The starting design is an 89-residue helical minibinder against a bacterial family 1 extracellular solute-binding protein.

Target: MRRREFLKYSAMGAMGTMLGTVPGLSWAADKAVHWLTWENLAYDKYVADFTKSTGISIEKGFIGSDDEQFAKIRAGGGADWDLITPGLDKVELYVAADLLQPLDLSKIPNAAKRYAPFMNTPLGKKDGQVYGLPFYWGINPIVYRADLMDKEPDWSTLFEGEKYKGRLAMRDYALEAIAIAAMYVGIPRERIFKMDDKELAECKKACIAQKKLLRTYWNSIADLTNLFATGEVVCAFSWVPPYYDLRAKGINMGMAKPKEGVIGWCDTCAIPKDASPEGAAAAHELINYVIGPDYGYKLALDGPYAISTSTARDRLTPEEQERIFIKDIGVMDSFVWKENPADYGKWVRIWNEVKAS

Starting design: MTDDQKDELAEIIADDLEEIFQNRKGRSMSDSERERLKSILRENIDELSEDSNFGSEDIENYIEDGDSSSDGNDFILTVYIIAYYEFIK

Computed backbone of the complex, before any changes:
Amino acid sequence: MRRREFLKYSAMGAMGTMLGTVPGLSWAADKAVHWLTWENLAYDKYVADFTKSTGISIEKGFIGSDDEQFAKIRAGGGADWDLITPGLDKVELYVAADLLQPLDLSKIPNAAKRYAPFMNTPLGKKDGQVYGLPFYWGINPIVYRADLMDKEPDWSTLFEGEKYKGRLAMRDYALEAIAIAAMYVGIPRERIFKMDDKELAECKKACIAQKKLLRTYWNSIADLTNLFATGEVVCAFSWVPPYYDLRAKGINMGMAKPKEGVIGWCDTCAIPKDASPEGAAAAHELINYVIGPDYGYKLALDGPYAISTSTARDRLTPEEQERIFIKDIGVMDSFVWKENPADYGKWVRIWNEVKAS
Amino acid sequence: MTDDQKDELAEIIADDLEEIFQNRKGRSMSDSERERLKSILRENIDELSEDSNFGSEDIENYIEDGDSSSDGNDFILTVYIIAYYEFIK
Repeated sequence: MRRREFLKYSAMGAMGTMLGTVPGLSWAADKAVHWLTWENLAYDKYVADFTKSTGISIEKGFIGSDDEQFAKIRAGGGADWDLITPGLDKVELYVAADLLQPLDLSKIPNAAKRYAPFMNTPLGKKDGQVYGLPFYWGINPIVYRADLMDKEPDWSTLFEGEKYKGRLAMRDYALEAIAIAAMYVGIPRERIFKMDDKELAECKKACIAQKKLLRTYWNSIADLTNLFATGEVVCAFSWVPPYYDLRAKGINMGMAKPKEGVIGWCDTCAIPKDASPEGAAAAHELINYVIGPDYGYKLALDGPYAISTSTARDRLTPEEQERIFIKDIGVMDSFVWKENPADYGKWVRIWNEVKAS
Repeated sequence: MTDDQKDELAEIIADDLEEIFQNRKGRSMSDSERERLKSILRENIDELSEDSNFGSEDIENYIEDGDSSSDGNDFILTVYIIAYYEFIK
């Protein structure tokens, strides 16, 4: 056990007065880990076993956006939190702002079982040290009304699908909209976030031509879900939840993962620079738990989301594995992991021009 | 968002990025460097603020407590990231 002993199991001095028989317990203090994260990752049912097994209580704070988290930590809130949940693509900014301490992976043995993309990614690292450890992840696929389409769609459906004119949707988000256009026009996956001006112009042209086919550029997953339910949208670039939510209501939804590429996203565990040594130690224990088999199993069933490690995979049925994209591990090679292009300001301006055209 | 709010946000973000600049460059920004940074920030704030999801209350929350509960998904971070890559990195 690599976790610190806490006052709850034995107080400093108090354990010595009660029993005096276990020196390690006499140094243990009642311990909390202050976790700033998304509420749906921190339900009591997911984390109760952590507190029971370690004696470390979890003091939860919830974020409503990545903006809120960054702003809170920048404003000196890093002293209030021991563990935070930045997107993998955002960790570089936190590190540049000197907001994070590096992780001690020797305290996180489950990290050795990360899937290959999360082991090998340059994101979340600086100078060989990990500052944001991949935690949980997913994809943003095509979701569609299988009962209203005659075949499984791909990206060309969203750019050339005249038979579905006025019933397609794309997300109102420059990064994803342009990346999907890049996949459609055949930009190699490794260049999608490194496109030159000629490649970006080709993507812009495709996005402009696409506009006439779209019902909407969606910016609310609830609104998109309603448009699917009414059949006003039959096919879209989407998050996963509408697929499961509408199938639970008896609607014949499909999900497609085009071979040209599918956007993958990942959130991380990171420890603020200003976390106390005791808080950071407790945070390492919690990180190992949330990428571990017990938490990973619960999140897989209920989220559903996959954690970054294989620690829970063998507990899941093949159907449960498929729901979170870990049944065929090789499929991860097809994902295009979201990152910020160095010239993202151009992407935003291109996207605004597309919408105004 | 009003022009005054956009200028205030740009100033706050520029102050934050000044700190990053000093950590990376080992010196303060010159007056001309700071003016160029503020111009980059303001241009991107203008481009992104056409999204009606981010407004006066979000700016006030960001200023007072460093919080943003905006539905505008990463508006603040997007401005930071663009300016970081264009000006600092």

Binder helix 4 supplies most of the interface, lying across target D67, F70, K90, E92, L93 and the stretch from N340 to R349. Helix 1 meets target R74, A96 and A97, while helix 2 reaches V348, R349 and N352. All structures and effects on binding here are computed predictions, not measurements.

## Variant 1: R24M, S70L

Binder R24 in helix 1 has no stable contact, and S70 in helix 4 grazes target S65. The model finds this variant more likely to bind, and it becomes the baseline. M24 brushes target A96, and L70 hydrogen-bonds through its backbone to S65. Either replacement could be responsible.

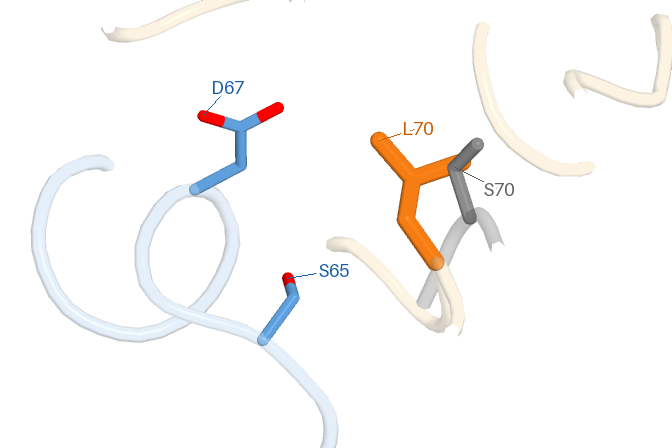
S70L, with the old side chain gray, the new one orange, and target S65 and D67 blue. Dashes in these pictures mark polar contacts in a single prediction; the description keeps to bonds found in a majority of the models.

## Variant 2: D67L, N73L, L77M

Binder loop residue D67 forms a salt bridge with target K72. In helix 4, N73 skims target S65 and D67, while L77 lies against D66, D67, F70 and K90. Predicted binding becomes more likely, and all three replacements are kept. In a shifted pose, L67 meets target A71 and R74, L73 covers D67, E68 and A71, and M77 retains D67 and F70. The leucines may suit the nonpolar surface around target A71.

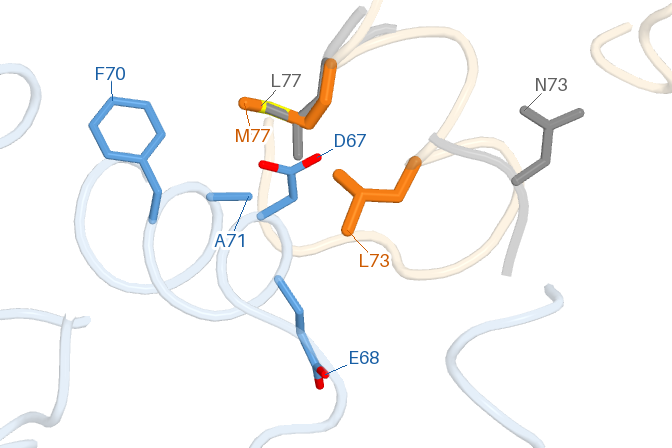
L77M and N73L by target D67, E68, F70 and A71, with the old binder laid onto the new pose.

## Variant 3: L67Q, Y85W, E86W

Binder L67 rests on target A71 and R74. In helix 4, Y85 hydrogen-bonds to target E92 and N340, and E86 pairs with R349. By the model, this variant is far less likely to bind, so the baseline stands. No reliable pose emerges, leaving crowding by the tryptophans as only a guess.

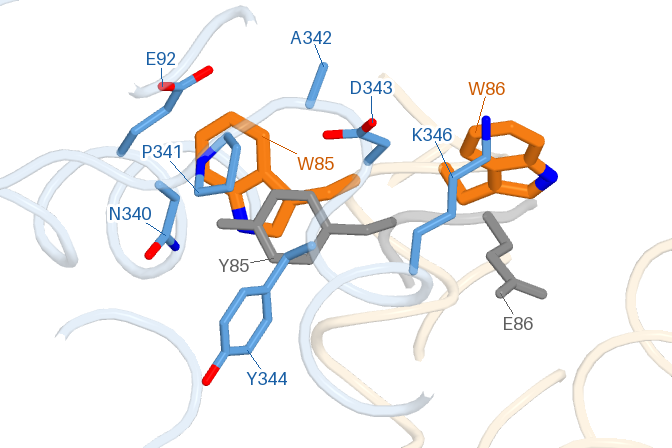
Y85W and E86W near target E92, N340, A342 and Y344.

## Variant 4: E47D, E86I

Binder E47 in helix 2 and E86 both form salt bridges with target R349, and E47 also sits near the like-charged E353. The pair is dropped, being computed as far less likely to bind. The binder cannot be placed with confidence. Shortening one acid and removing the other may leave target R349 poorly paired.

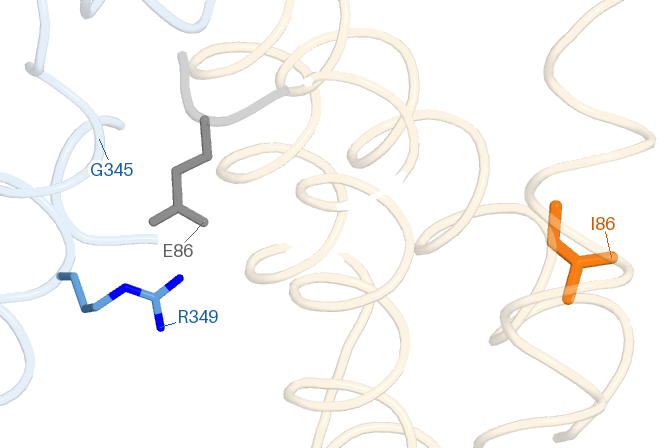
E86I by target G345 and R349, with the variant laid onto the earlier pose.

## Variant 5: Y80D

Binder Y80 in helix 4 lies against target F70. With aspartate there, binding is far less likely by the model, and tyrosine stays. D80 forms a salt bridge with target R74, but the pose shifts and binder E19 and L67 lose their contacts with that arginine. The new charge pair apparently cannot substitute for aromatic packing.

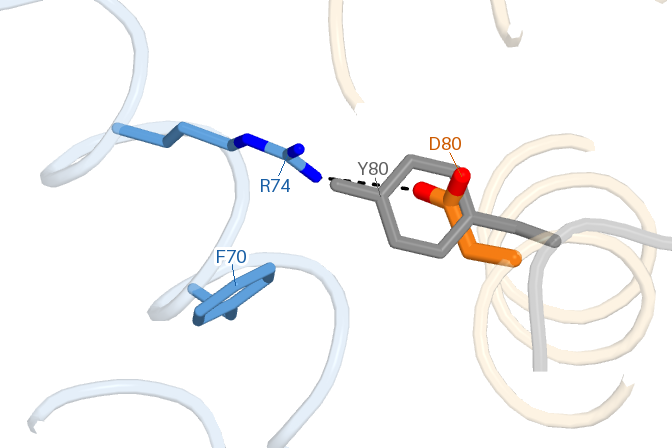
Y80D beside target F70 and R74.

## Variant 6: I20A

Binder I20 in helix 1 presses on target R74, A96 and A97. The model rates the alanine variant more likely to bind, making it the baseline. A20 only grazes target A96 and A97. As the pose shifts, binder N23 gains a hydrogen bond to the target V95 backbone, L70 reaches G64 and I81 reaches L93, although L67 loses its packing. A smaller side chain may let the helices settle better.

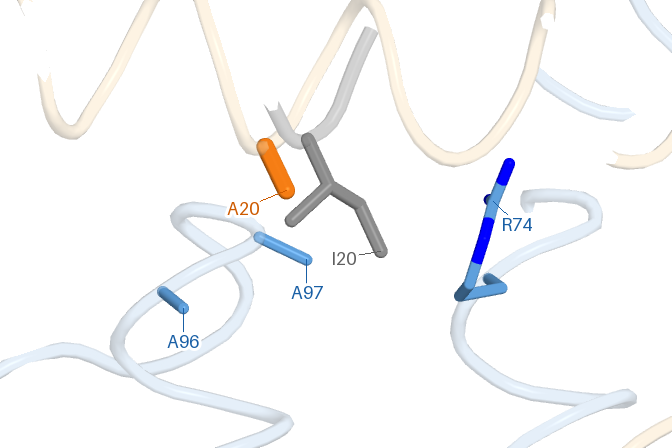
I20A beside target R74, A96 and A97.

## Variant 7: M24Y, D65N

Binder M24 sits on target A96, and D65 in helix 3 lightly contacts R3, R4, L7 and A75. This variant is predicted far less likely to bind and is discarded. Y24 still meets target A96, N65 has no lasting contact, and binder E19 loses its salt bridge to target R74. These changes do not clearly explain so large a drop.

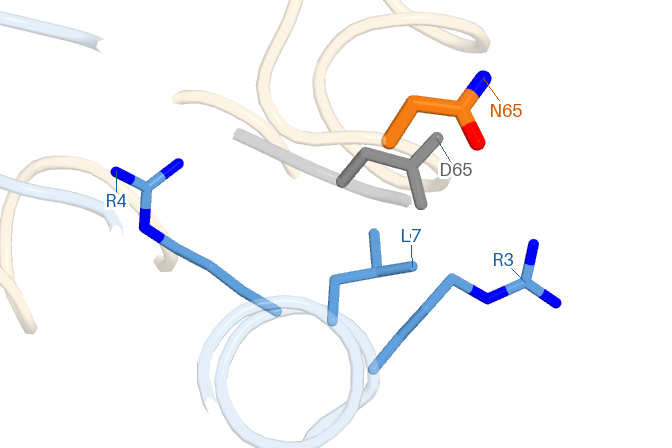
D65N near target R3, R4 and L7.

## Variant 8: D16M, M24Q

Binder D16 in helix 1 forms salt bridges with target R4 and R74, while M24 contacts A96. The modelled likelihood of binding falls sharply, and neither replacement is kept. M16 lies against target R74, and Q24 against A96. Losing the acid is a plausible cause, but a polar group at position 24 may also contribute.

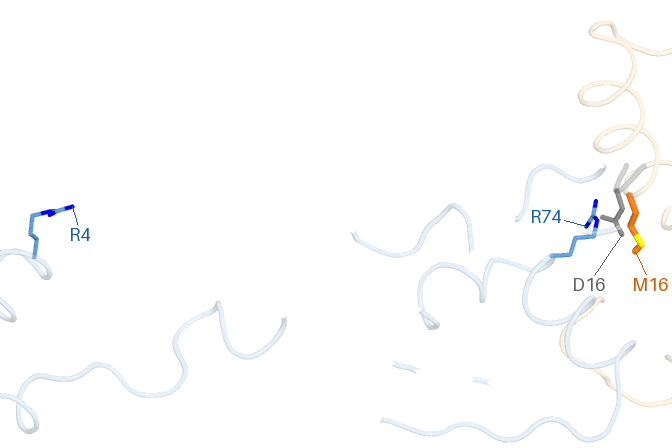
D16M with target R4 and R74.

## Variant 9: D74S, Y85N

Binder D74 in helix 4 sits close to another acid, target D67. Binder Y85 hydrogen-bonds to target E92 and N340 and touches A342 and Y344. Together the replacements make binding more likely by the model, and both enter the baseline. S74 just brushes target D67, while N85 hydrogen-bonds to N340 and the P341 backbone and rests on A342. Relieved repulsion, a better polar fit, or both could explain the gain.

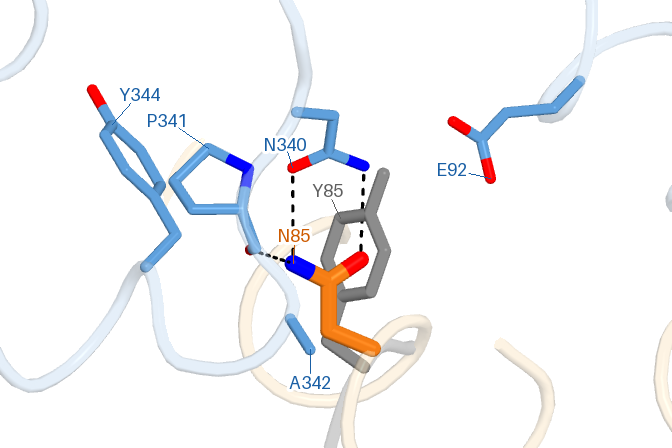
Y85N among target E92, N340, P341, A342 and Y344.

## Variant 10: N44Q, Y84N

Binder N44 in helix 2 scarcely reaches target R349, whereas Y84 in helix 4 hydrogen-bonds to E92 and covers L93 and A96. The model judges this variant far less likely to bind, leaving the baseline unchanged. There is no trustworthy pose, but losing the well-connected tyrosine seems the likelier cause.

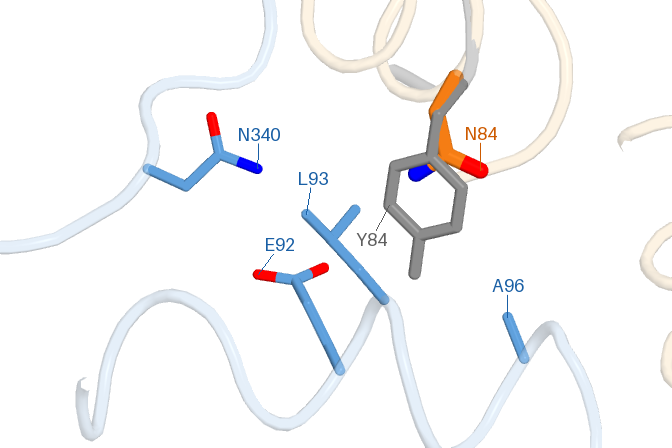
Y84N by target E92, L93, A96 and N340, with the variant laid onto the earlier pose.

## Variant 11: N23D

Binder N23 in helix 1 hydrogen-bonds to the backbone of target V95 and A96. Aspartate makes predicted binding far less likely and is rejected. D23 sits near target D98. It probably suffers both from charge repulsion and from being unable to donate hydrogen bonds as the amide does.

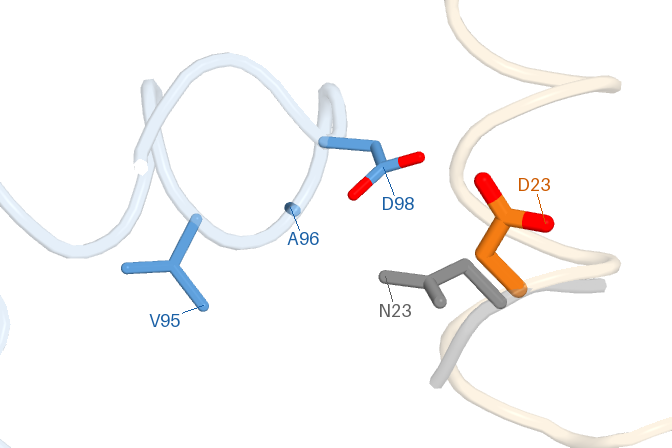
N23D beside target V95, A96 and D98.

## Variant 12: D16L, A20G

Binder D16 holds target R74 through a salt bridge, packing and a backbone hydrogen bond, and A20 now rests on A96. By the model, the variant is less likely to bind, so the baseline holds. L16 keeps the target R74 contacts except the salt bridge, and G20 only skims R74 and A96. The lost charge may matter, as may glycine's poor packing and weak helix preference.

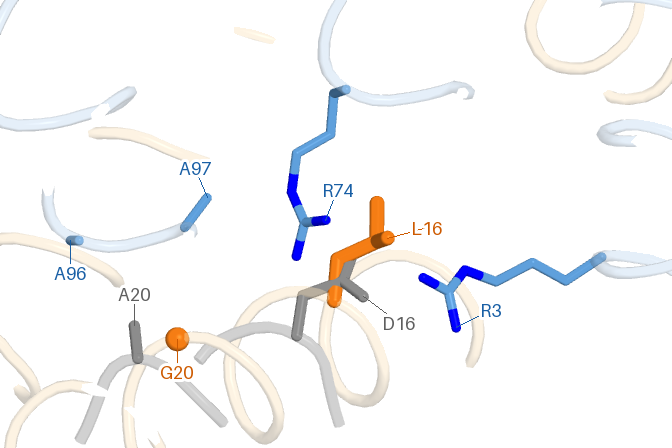
D16L and A20G near target R3, R74, A96 and A97.

## Variant 13: L73K

Binder L73 lies on target E68 and A71. The lysine variant is computed to be far less likely to bind and is set aside. K73 finds no steady partner despite the acids in this region, and binder L70 loses target G64. The site appears to reward nonpolar packing over opposite charge.

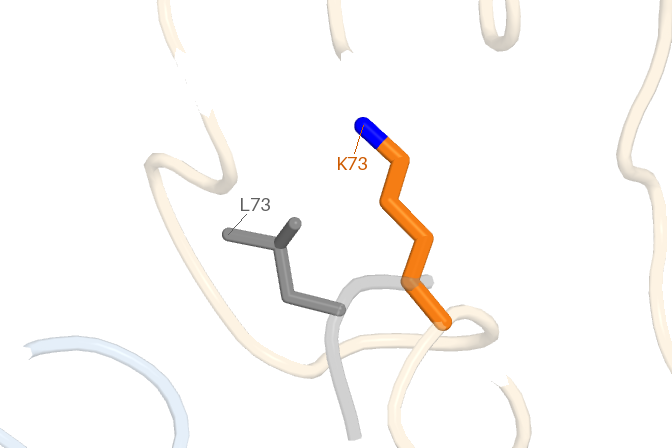
L73K, with the old binder laid onto the new pose and no target residue close enough to draw.

## Variant 14: L70S, N85Y, K89R

Binder L70 contacts target G64 and E68, N85 bonds to N340 and P341, and terminal K89 pairs with E92 and bonds to the N340 backbone. Binding is less likely in the model's estimate, and none of the three is kept. S70 has no stable contact, Y85 hydrogen-bonds to target E92, and R89 keeps the salt bridge but loses N340. Weaker anchoring on the two target loops may be the reason, though no replacement is isolated.

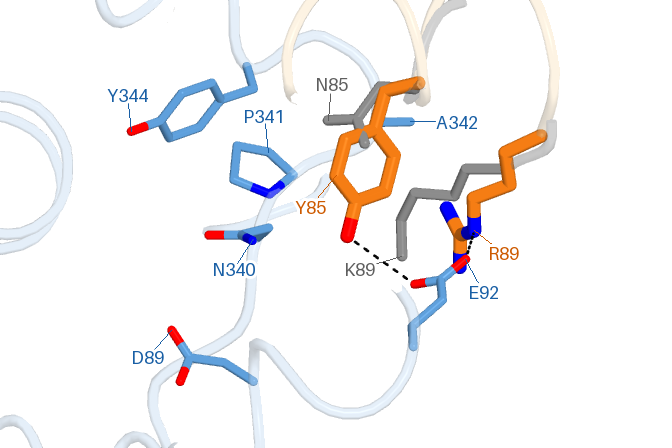
N85Y and K89R near target E92, N340, P341 and A342.

## The best design and what the target favors

Variant 9 is the best overall and is predicted far more likely to bind than the start. It carries I20A, R24M, D67L, S70L, N73L, D74S, L77M and Y85N.

Final design: MTDDQKDELAEIIADDLEEAFQNMKGRSMSDSERERLKSILRENIDELSEDSNFGSEDIENYIEDGLSSLDGLSFIMTVYIIAYNEFIK

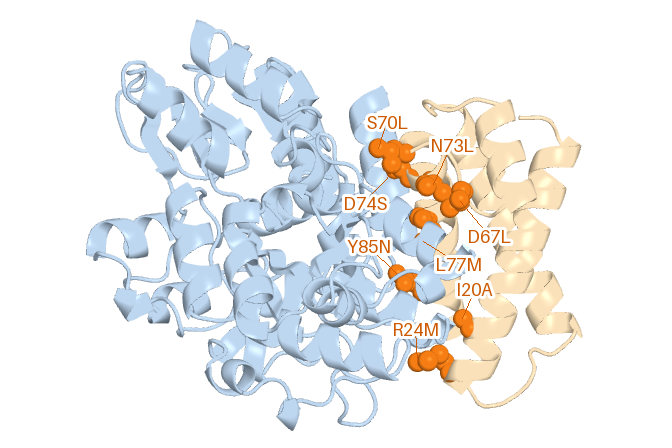
The final complex, with the target pale blue, the binder pale orange and side chains changed from the start as orange spheres.

The predictions favor a nonpolar and aromatic face on binder helix 4, with L73 against target A71 and Y80 against F70. In helix 1 they favor a small alanine at position 20 and a hydrogen-bond donor at 23 for the target V95 and A96 backbone. Single replacements support each of these.

Combined replacements suggest, less firmly, nonpolar side chains at binder positions 24, 67, 70 and 77, an acid at 16 for target R74, and a neutral residue at 74. They also point to binder Y84, N85 and K89 facing target E92 and the N340 loop.

The predictions disfavor lysine at binder position 73, aspartate at 23 or 80, and altering the acids at 47 and 86 together. An opposite charge nearby on the target is not reason enough to give up existing packing.